Q: The target is an acyl-CoA dehydrogenase from Enterobacterales, possibly a single domain of it: MKKIVLTLLLASSFTMAHAGEYVKRNGALSLLTGNGTAEFSINASHGNASGVCNMEGIAESVGAGTGQRNRWAFSDSSSACVAVISELKDGSVNVMTRSCENYCGVSAAGSMDGRYKKK

The starting binder is a nanobody: QVQLVETGGGLVQPGGSLKLSCAASGSISNYLAMGWYRQAPGKQRELVATMKYRGKTYSEDSVKGRFTISRDNAKNTVYLQMNSLKPEDTAVYYCNAGSIVRPLEDYWGQGTQVTVSS

Co-folded model of the target and the binder:
Amino acid sequence: MKKIVLTLLLASSFTMAHAGEYVKRNGALSLLTGNGTAEFSINASHGNASGVCNMEGIAESVGAGTGQRNRWAFSDSSSACVAVISELKDGSVNVMTRSCENYCGVSAAGSMDGRYKKK
Amino acid sequence: QVQLVETGGGLVQPGGSLKLSCAASGSISNYLAMGWYRQAPGKQRELVATMKYRGKTYSEDSVKGRFTISRDNAKNTVYLQMNSLKPEDTAVYYCNAGSIVRPLEDYWGQGTQVTVSS
């Protein structure tokens, strides 16, 4: 009689918190990810003392797209602001904002957007 | 390519109501935000209300409590219910959508005229 041995592999899933510091020209991003969220802080400017943007919050996972490891979206309930934070396959992070000027000095609008590389 | 078609504009008396519709080609669950802007003669286009990802909403203070944004995913349509209309609500109303895939690519409808007049 043949005995069929079914080996049950139990995969333990850890929810890994991942912290990172990222930079671009005139910008810095802190990111703490885990449990389907990304806690973030962004400071950016256009340079030349033109003012700064400061934005922080908790973004929710919205599923990775083509060329991405992760993607999170942030919504500010008191404004129309939406931000998308995308971790790319090379480990860099792209930030795109829409209607987030309330986090910025007048001359700094748009300065949070772009590709941030790991420190 | 995304097409947005607005309907429901028209002439209404102060205190009246209108319901605008914005029908999108393709699934609206793929949009990071869909909403309504308006532009009155001689003024800059301004946000009115937006439906964000996961059904989160925002409305400007000037319309809060009077205008309600909603959606029907099966019809790929976003609505703006406008109540207690005032003459200052007179404008061309534009539908706008931003993709979750390409957030910098905004899509705009051709607009629908709303006129609030005695």

Where do they meet?

A: The site spans target strands carrying Glu60, Ala73 to Ser75, Val82 to Val84 and Met96 to Arg98, along with loop residues including Val62, Asp76 to Cys81 and Asp113. All three CDR loops of the nanobody reach it. Numbering is sequential along each chain, with no antibody scheme. The structures and outcomes here are computed predictions, plausible but not checked by measurement.

Q: The first design changes binder leucine 32 to isoleucine and lysine 56 to arginine. In CDR1, Leu32 rests against target Val82 and Val84. In CDR2, Lys56 forms a salt bridge with target Glu60 and touches Ser75. In which direction do the mutations push predicted binding?

A: Upward, and this design becomes the parent. Ile32 keeps both valines, while Arg56 keeps the salt bridge but leaves Ser75. These conservative swaps may refine the fit, though neither can be credited alone.

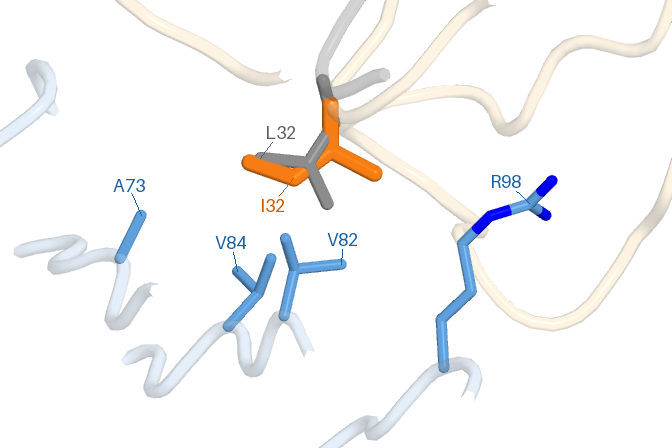
Leucine 32 to isoleucine near target Val82 and Val84, with the old side chain gray, the new one orange and target residues blue. The close-ups each come from a single predicted structure, whose polar contacts are dashed; the text goes by what most predictions agree on, which may be fewer bonds.

Q: Binder Tyr53, in CDR2, lies along target Ala73, Phe74 and Ser75, hydrogen bonding to the backbone of Ala73 and Ser75. Does tyrosine 53 to leucine help or hurt?

A: It hurts badly in the prediction. Leucine only grazes target Val62 and Ala73, and binder Lys52 loses contact with target Ala80. This strand probably needs the broad ring and hydrogen bonding that tyrosine offers.

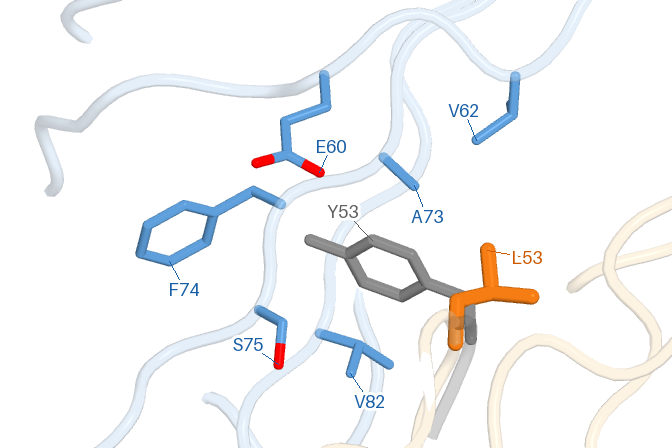
Tyrosine 53 to leucine beside target Ala73, Phe74 and Ser75.

Q: Binder Lys52 hydrogen bonds to target Ser75 and the backbone of Asp76 and Ser79, and touches Ala80 and Val82. Val101, in CDR3, brushes target Arg71 and Met96. With lysine 52 to leucine and valine 101 to tyrosine, where does the design land relative to the parent?

A: Far below it, as modelled, with no reliable binding position. Leucine cannot replace the amine that engages the target loop, a plausible cause, although the mutations come together.

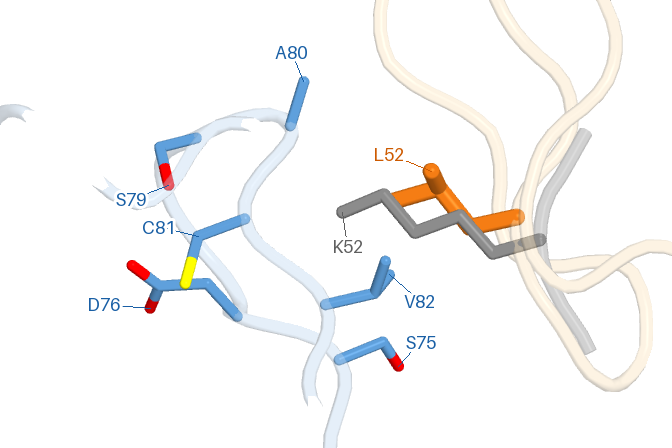
Lysine 52 to leucine near target Ser75, Asp76 and Ser79.

Q: Binder Gly98, in CDR3, has only a glancing contact with target Arg98. What is the impact of glycine 98 to aspartate, paired with valine 101 to tyrosine?

A: Predicted binding strength decreases. Asp98 meets target Arg98 in a salt bridge, while Tyr101 merely skims Arg71. The new contacts don't explain the decline, and either mutation could be responsible. Since this design still docks with Tyr101, suspicion for the previous collapse falls more on losing Lys52.

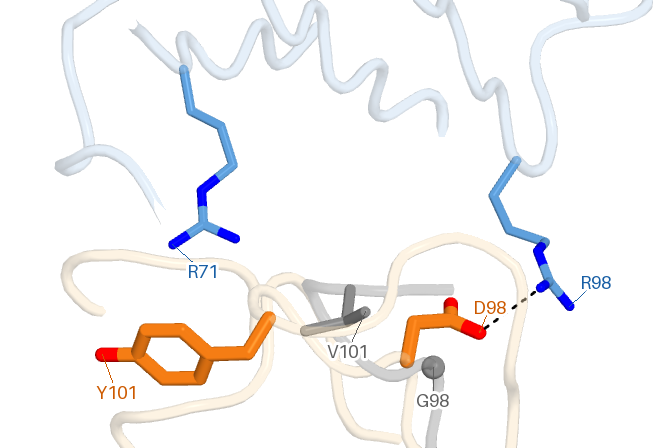
Glycine 98 to aspartate and valine 101 to tyrosine, with target Arg71 and Arg98.

Q: Binder Arg54, in CDR2, leans on target Glu60, forms a salt bridge with it and hydrogen bonds to the Ser61 backbone. Is the interaction likely to be reinforced by arginine 54 to lysine together with tyrosine 53 to leucine, at the residue lining Ala73 to Ser75?

A: No, it is likely to be severely undermined, and the complex cannot be modelled with confidence. Leucine 53 is very damaging by itself, so this says little about lysine.

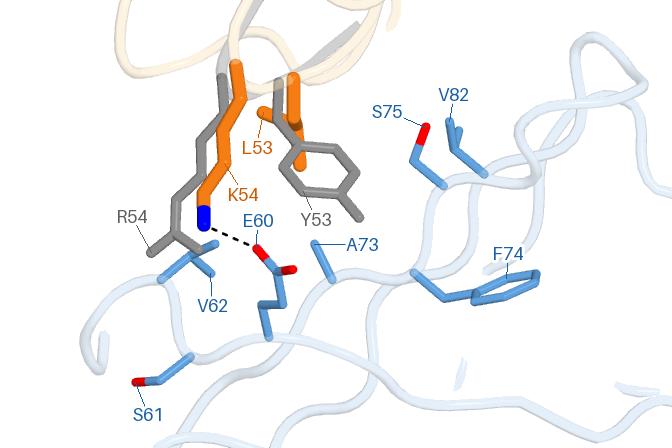
Tyrosine 53 to leucine and arginine 54 to lysine, near target Glu60, Ser61 and Ala73 to Ser75.

Q: Which way does arginine 54 to tyrosine, alone at that contact with Glu60 and Ser61, move predicted binding?

A: Downward. Tyr54 settles against target Val62, giving up the salt bridge and the backbone hydrogen bond. A nonpolar contact apparently cannot make up for a positive charge beside Glu60.

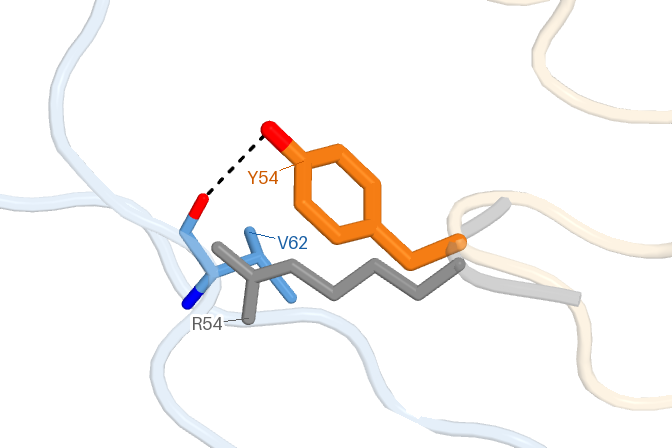
Arginine 54 to tyrosine near target Val62, with the old binder overlaid on the new pose.

Q: Binder Pro103, in CDR3, sits against target Val84 and Met96, and its backbone hydrogen bonds to target Arg98. Is proline 103 to aspartate expected to help or hurt?

A: Neither, so the parent stays. Aspartate keeps just a faint contact with Met96, while binder Lys52 trades contact with target Ala80 for Ser75. The proline's contacts seem dispensable here.

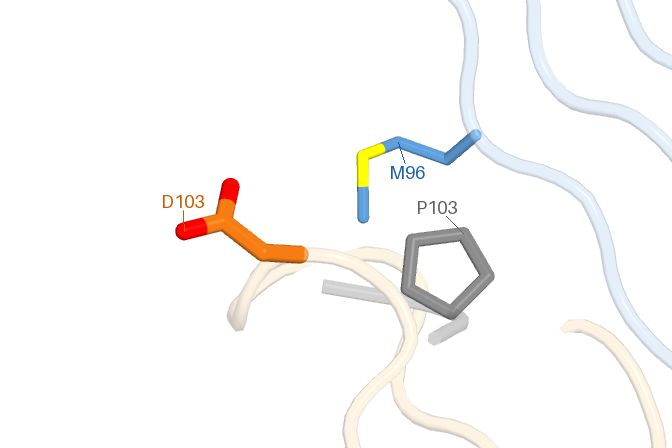
Proline 103 to aspartate near target Met96, with the old binder overlaid on the new pose.

Q: Binder Leu104, also in CDR3, lightly touches target Thr97 and Asp113. Where does leucine 104 to asparagine land against the parent?

A: Above it in the prediction, and it becomes the new parent. Asn104 is only loosely in touch with target Met96, Thr97 and Asp113, so contacts alone don't explain the gain. An amide may suit this partly polar edge better than a hydrocarbon.

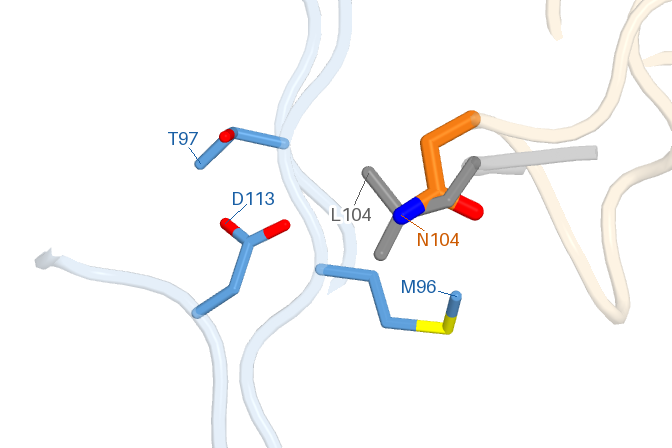
Leucine 104 to asparagine beside target Met96, Thr97 and Asp113.

Q: Binder Thr50, in CDR2, nestles against target Ala80. What does threonine 50 to serine do to binding strength?

A: It is predicted to decrease. Serine has no lasting target contact. Binder Lys52 loses its hydrogen bond to target Ser75, and Tyr53 shifts toward Val62, losing Phe74 and its bond to the Ala73 backbone. Threonine's methyl group may help seat the whole loop.

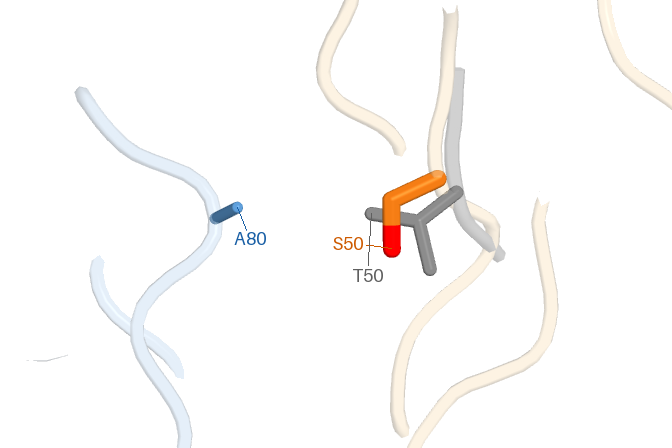
Threonine 50 to serine beside target Ala80.

Q: Binder Ala97, in CDR3, just reaches target Arg98. Is alanine 97 to glutamate likely to reinforce the interaction?

A: No, it is likely to undermine it greatly. Glutamate finds no stable partner on the target, and binder Tyr53 loses contact with target Val82. The contacts hardly account for so large a drop; a longer, charged side chain might disturb the base of CDR3.

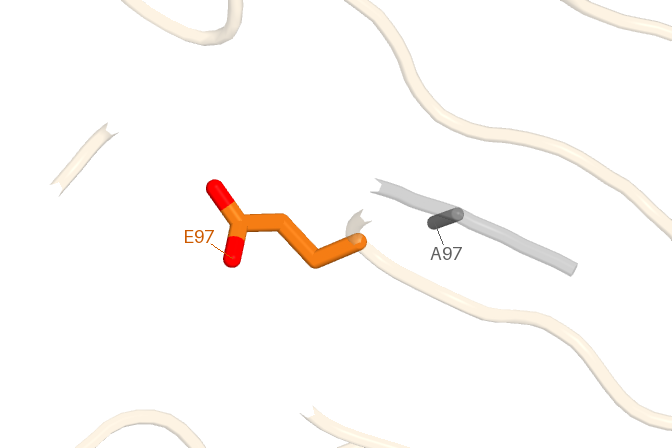
Alanine 97 to glutamate, with no target residue near enough to draw.

Q: Binder Tyr58, in CDR2, covers target Ser78, Ser79 and Ala80. In which direction does tyrosine 58 to isoleucine push predicted binding?

A: Sharply downward, and no dependable arrangement of the complex emerges. A flat ring can spread over this loop of small residues, which a shorter, branched side chain probably cannot do.

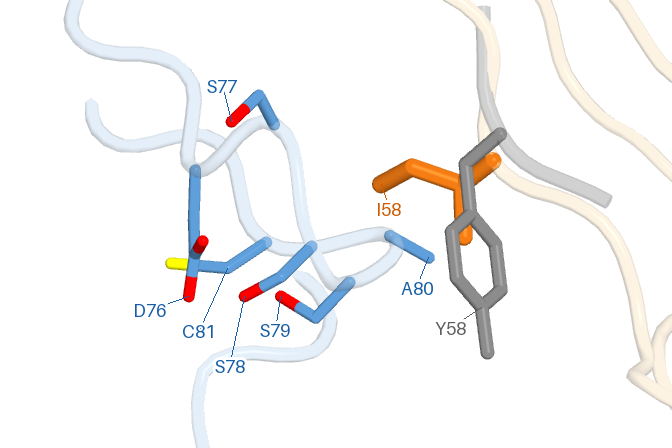
Tyrosine 58 to isoleucine near target Ser78 to Ala80, with the variant overlaid on the earlier design's pose.

Q: Binder Arg56 pairs with the charge of target Glu60, and Ile100, in CDR3, contacts target Val62 and Arg71. Do arginine 56 to tyrosine and isoleucine 100 to phenylalanine help or hurt?

A: They are predicted to help, and both enter the parent. Tyr56 hydrogen bonds to Glu60 and lies against it and Ser75. Phe100 keeps Val62 but leaves Arg71. Binder Tyr53 gains a hydrogen bond to the target Phe74 backbone, while Ile32 loses Val84. The rings may fit the surface more closely, with Arg54 still balancing Glu60's charge, but their separate contributions are unknown.

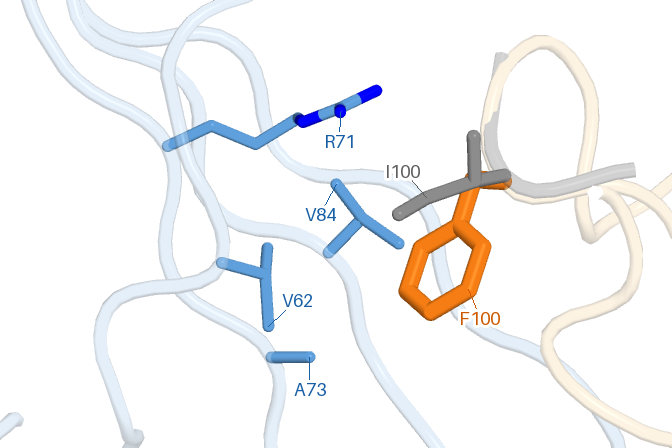
Isoleucine 100 to phenylalanine near target Val62 and Arg71.

Q: Take tyrosine 58 to serine, over target Ser78 to Ala80, with proline 103 to tryptophan, by target Val84, Met96 and Arg98. Where does that design land?

A: Far below the parent in the prediction, without a trustworthy docking position. Losing the ring at 58 could be enough, given the isoleucine result, so tryptophan's share is unclear.

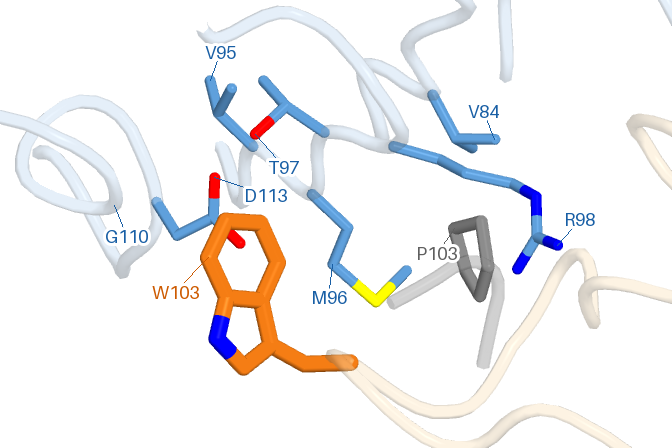
Proline 103 to tryptophan near target Val84, Met96 and Arg98, with the variant overlaid on the earlier design's pose.

Q: What is the impact of threonine 50 to tryptophan, at the binder's contact with target Ala80?

A: Predicted binding strength falls steeply. Tryptophan keeps Ala80 and reaches target Arg98, while binder Ile32 regains Val84 and Tyr53 picks up Val62. The added contacts may reflect a bulky ring displacing the loop. With serine also unfavorable, threonine's size seems to suit this space.

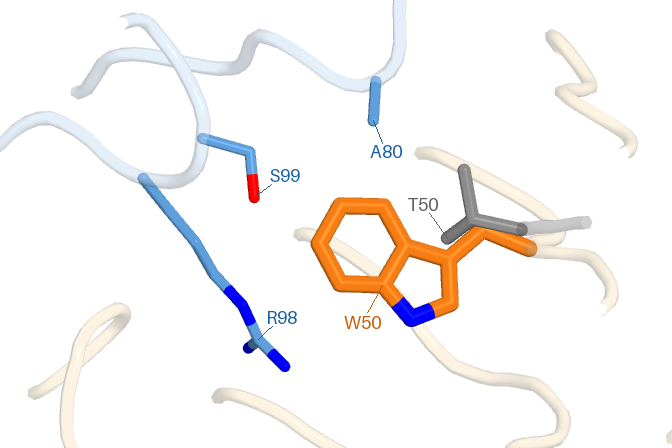
Threonine 50 to tryptophan among target Ala80, Arg98 and Ser99.

Q: Binder Tyr53 now hydrogen bonds along the target backbone from Ala73 to Ser75, and Pro103 still meets Val84, Met96 and Arg98. Are tyrosine 53 to glycine and proline 103 to glutamine likely to reinforce the interaction?

A: No, they are likely to undermine it heavily, and the binder's placement becomes uncertain. Removing the tyrosine is the probable cause, since leucine there is also costly and position 103 tolerates aspartate, but glutamine is not tested alone.

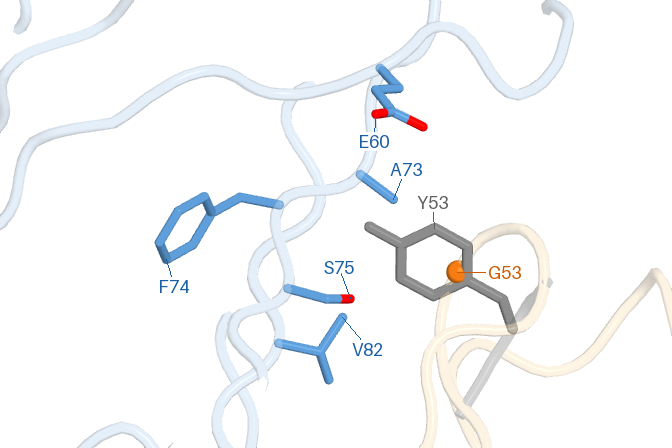
Tyrosine 53 to glycine beside target Ala73, Phe74 and Ser75.

Q: Binder Ile32 rests against target Val82. Which way does isoleucine 32 to phenylalanine push predicted binding?

A: Downward. The ring contacts target Val84 instead, as does binder Phe100, while Pro103 loses Val84 and its backbone bond to target Arg98. The larger side chain may crowd CDR3 while giving up the fit against Val82.

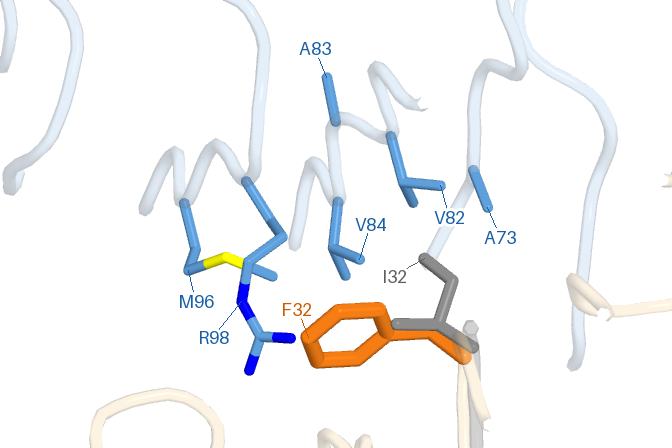
Isoleucine 32 to phenylalanine near target Val82, Val84 and Arg98.

Q: Which design is best overall?

A: The current parent, predicted to bind far better than the start, with a confidently modelled interface. It carries leucine 32 to isoleucine, lysine 56 to tyrosine by way of arginine, isoleucine 100 to phenylalanine and leucine 104 to asparagine. In this complex, Asn104 hydrogen bonds to target Asp113.

Its sequence is: QVQLVETGGGLVQPGGSLKLSCAASGSISNYIAMGWYRQAPGKQRELVATMKYRGYTYSEDSVKGRFTISRDNAKNTVYLQMNSLKPEDTAVYYCNAGSFVRPNEDYWGQGTQVTVSS

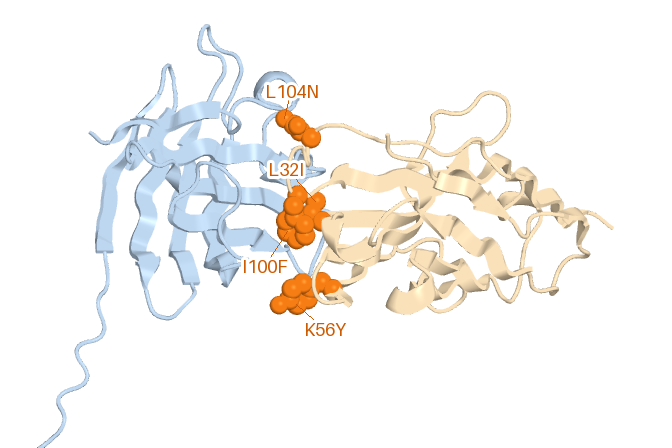
The whole final complex, with the target pale blue, the binder pale orange and side chains that differ from the start as orange spheres.

Q: What does this target want from a binder?

A: The predictions favor an interface carried by CDR2: Tyr53 along target Ala73 to Ser75, Tyr58 across Ser78 to Ala80, compact Thr50 against Ala80 and positive Arg54 at Glu60. Lys52 probably belongs in that core for its hydrogen bonds to the target loop.

Around it, they favor an aliphatic residue at 32 against target Val82, a polar amide at 104 near Asp113, and, as a pair, Tyr56 and Phe100 by Glu60 and Val62. Binder Asn96 and Asp106 engage target Arg98 in both the starting and final designs, but are never varied.

They argue against losing the rings at 53 and 58, bulky aromatics at 32 or 50, serine at 50, tyrosine at 54 and glutamate at 97. None of the acidic residues added to CDR3 gives a design with better predicted binding, even when a salt bridge forms.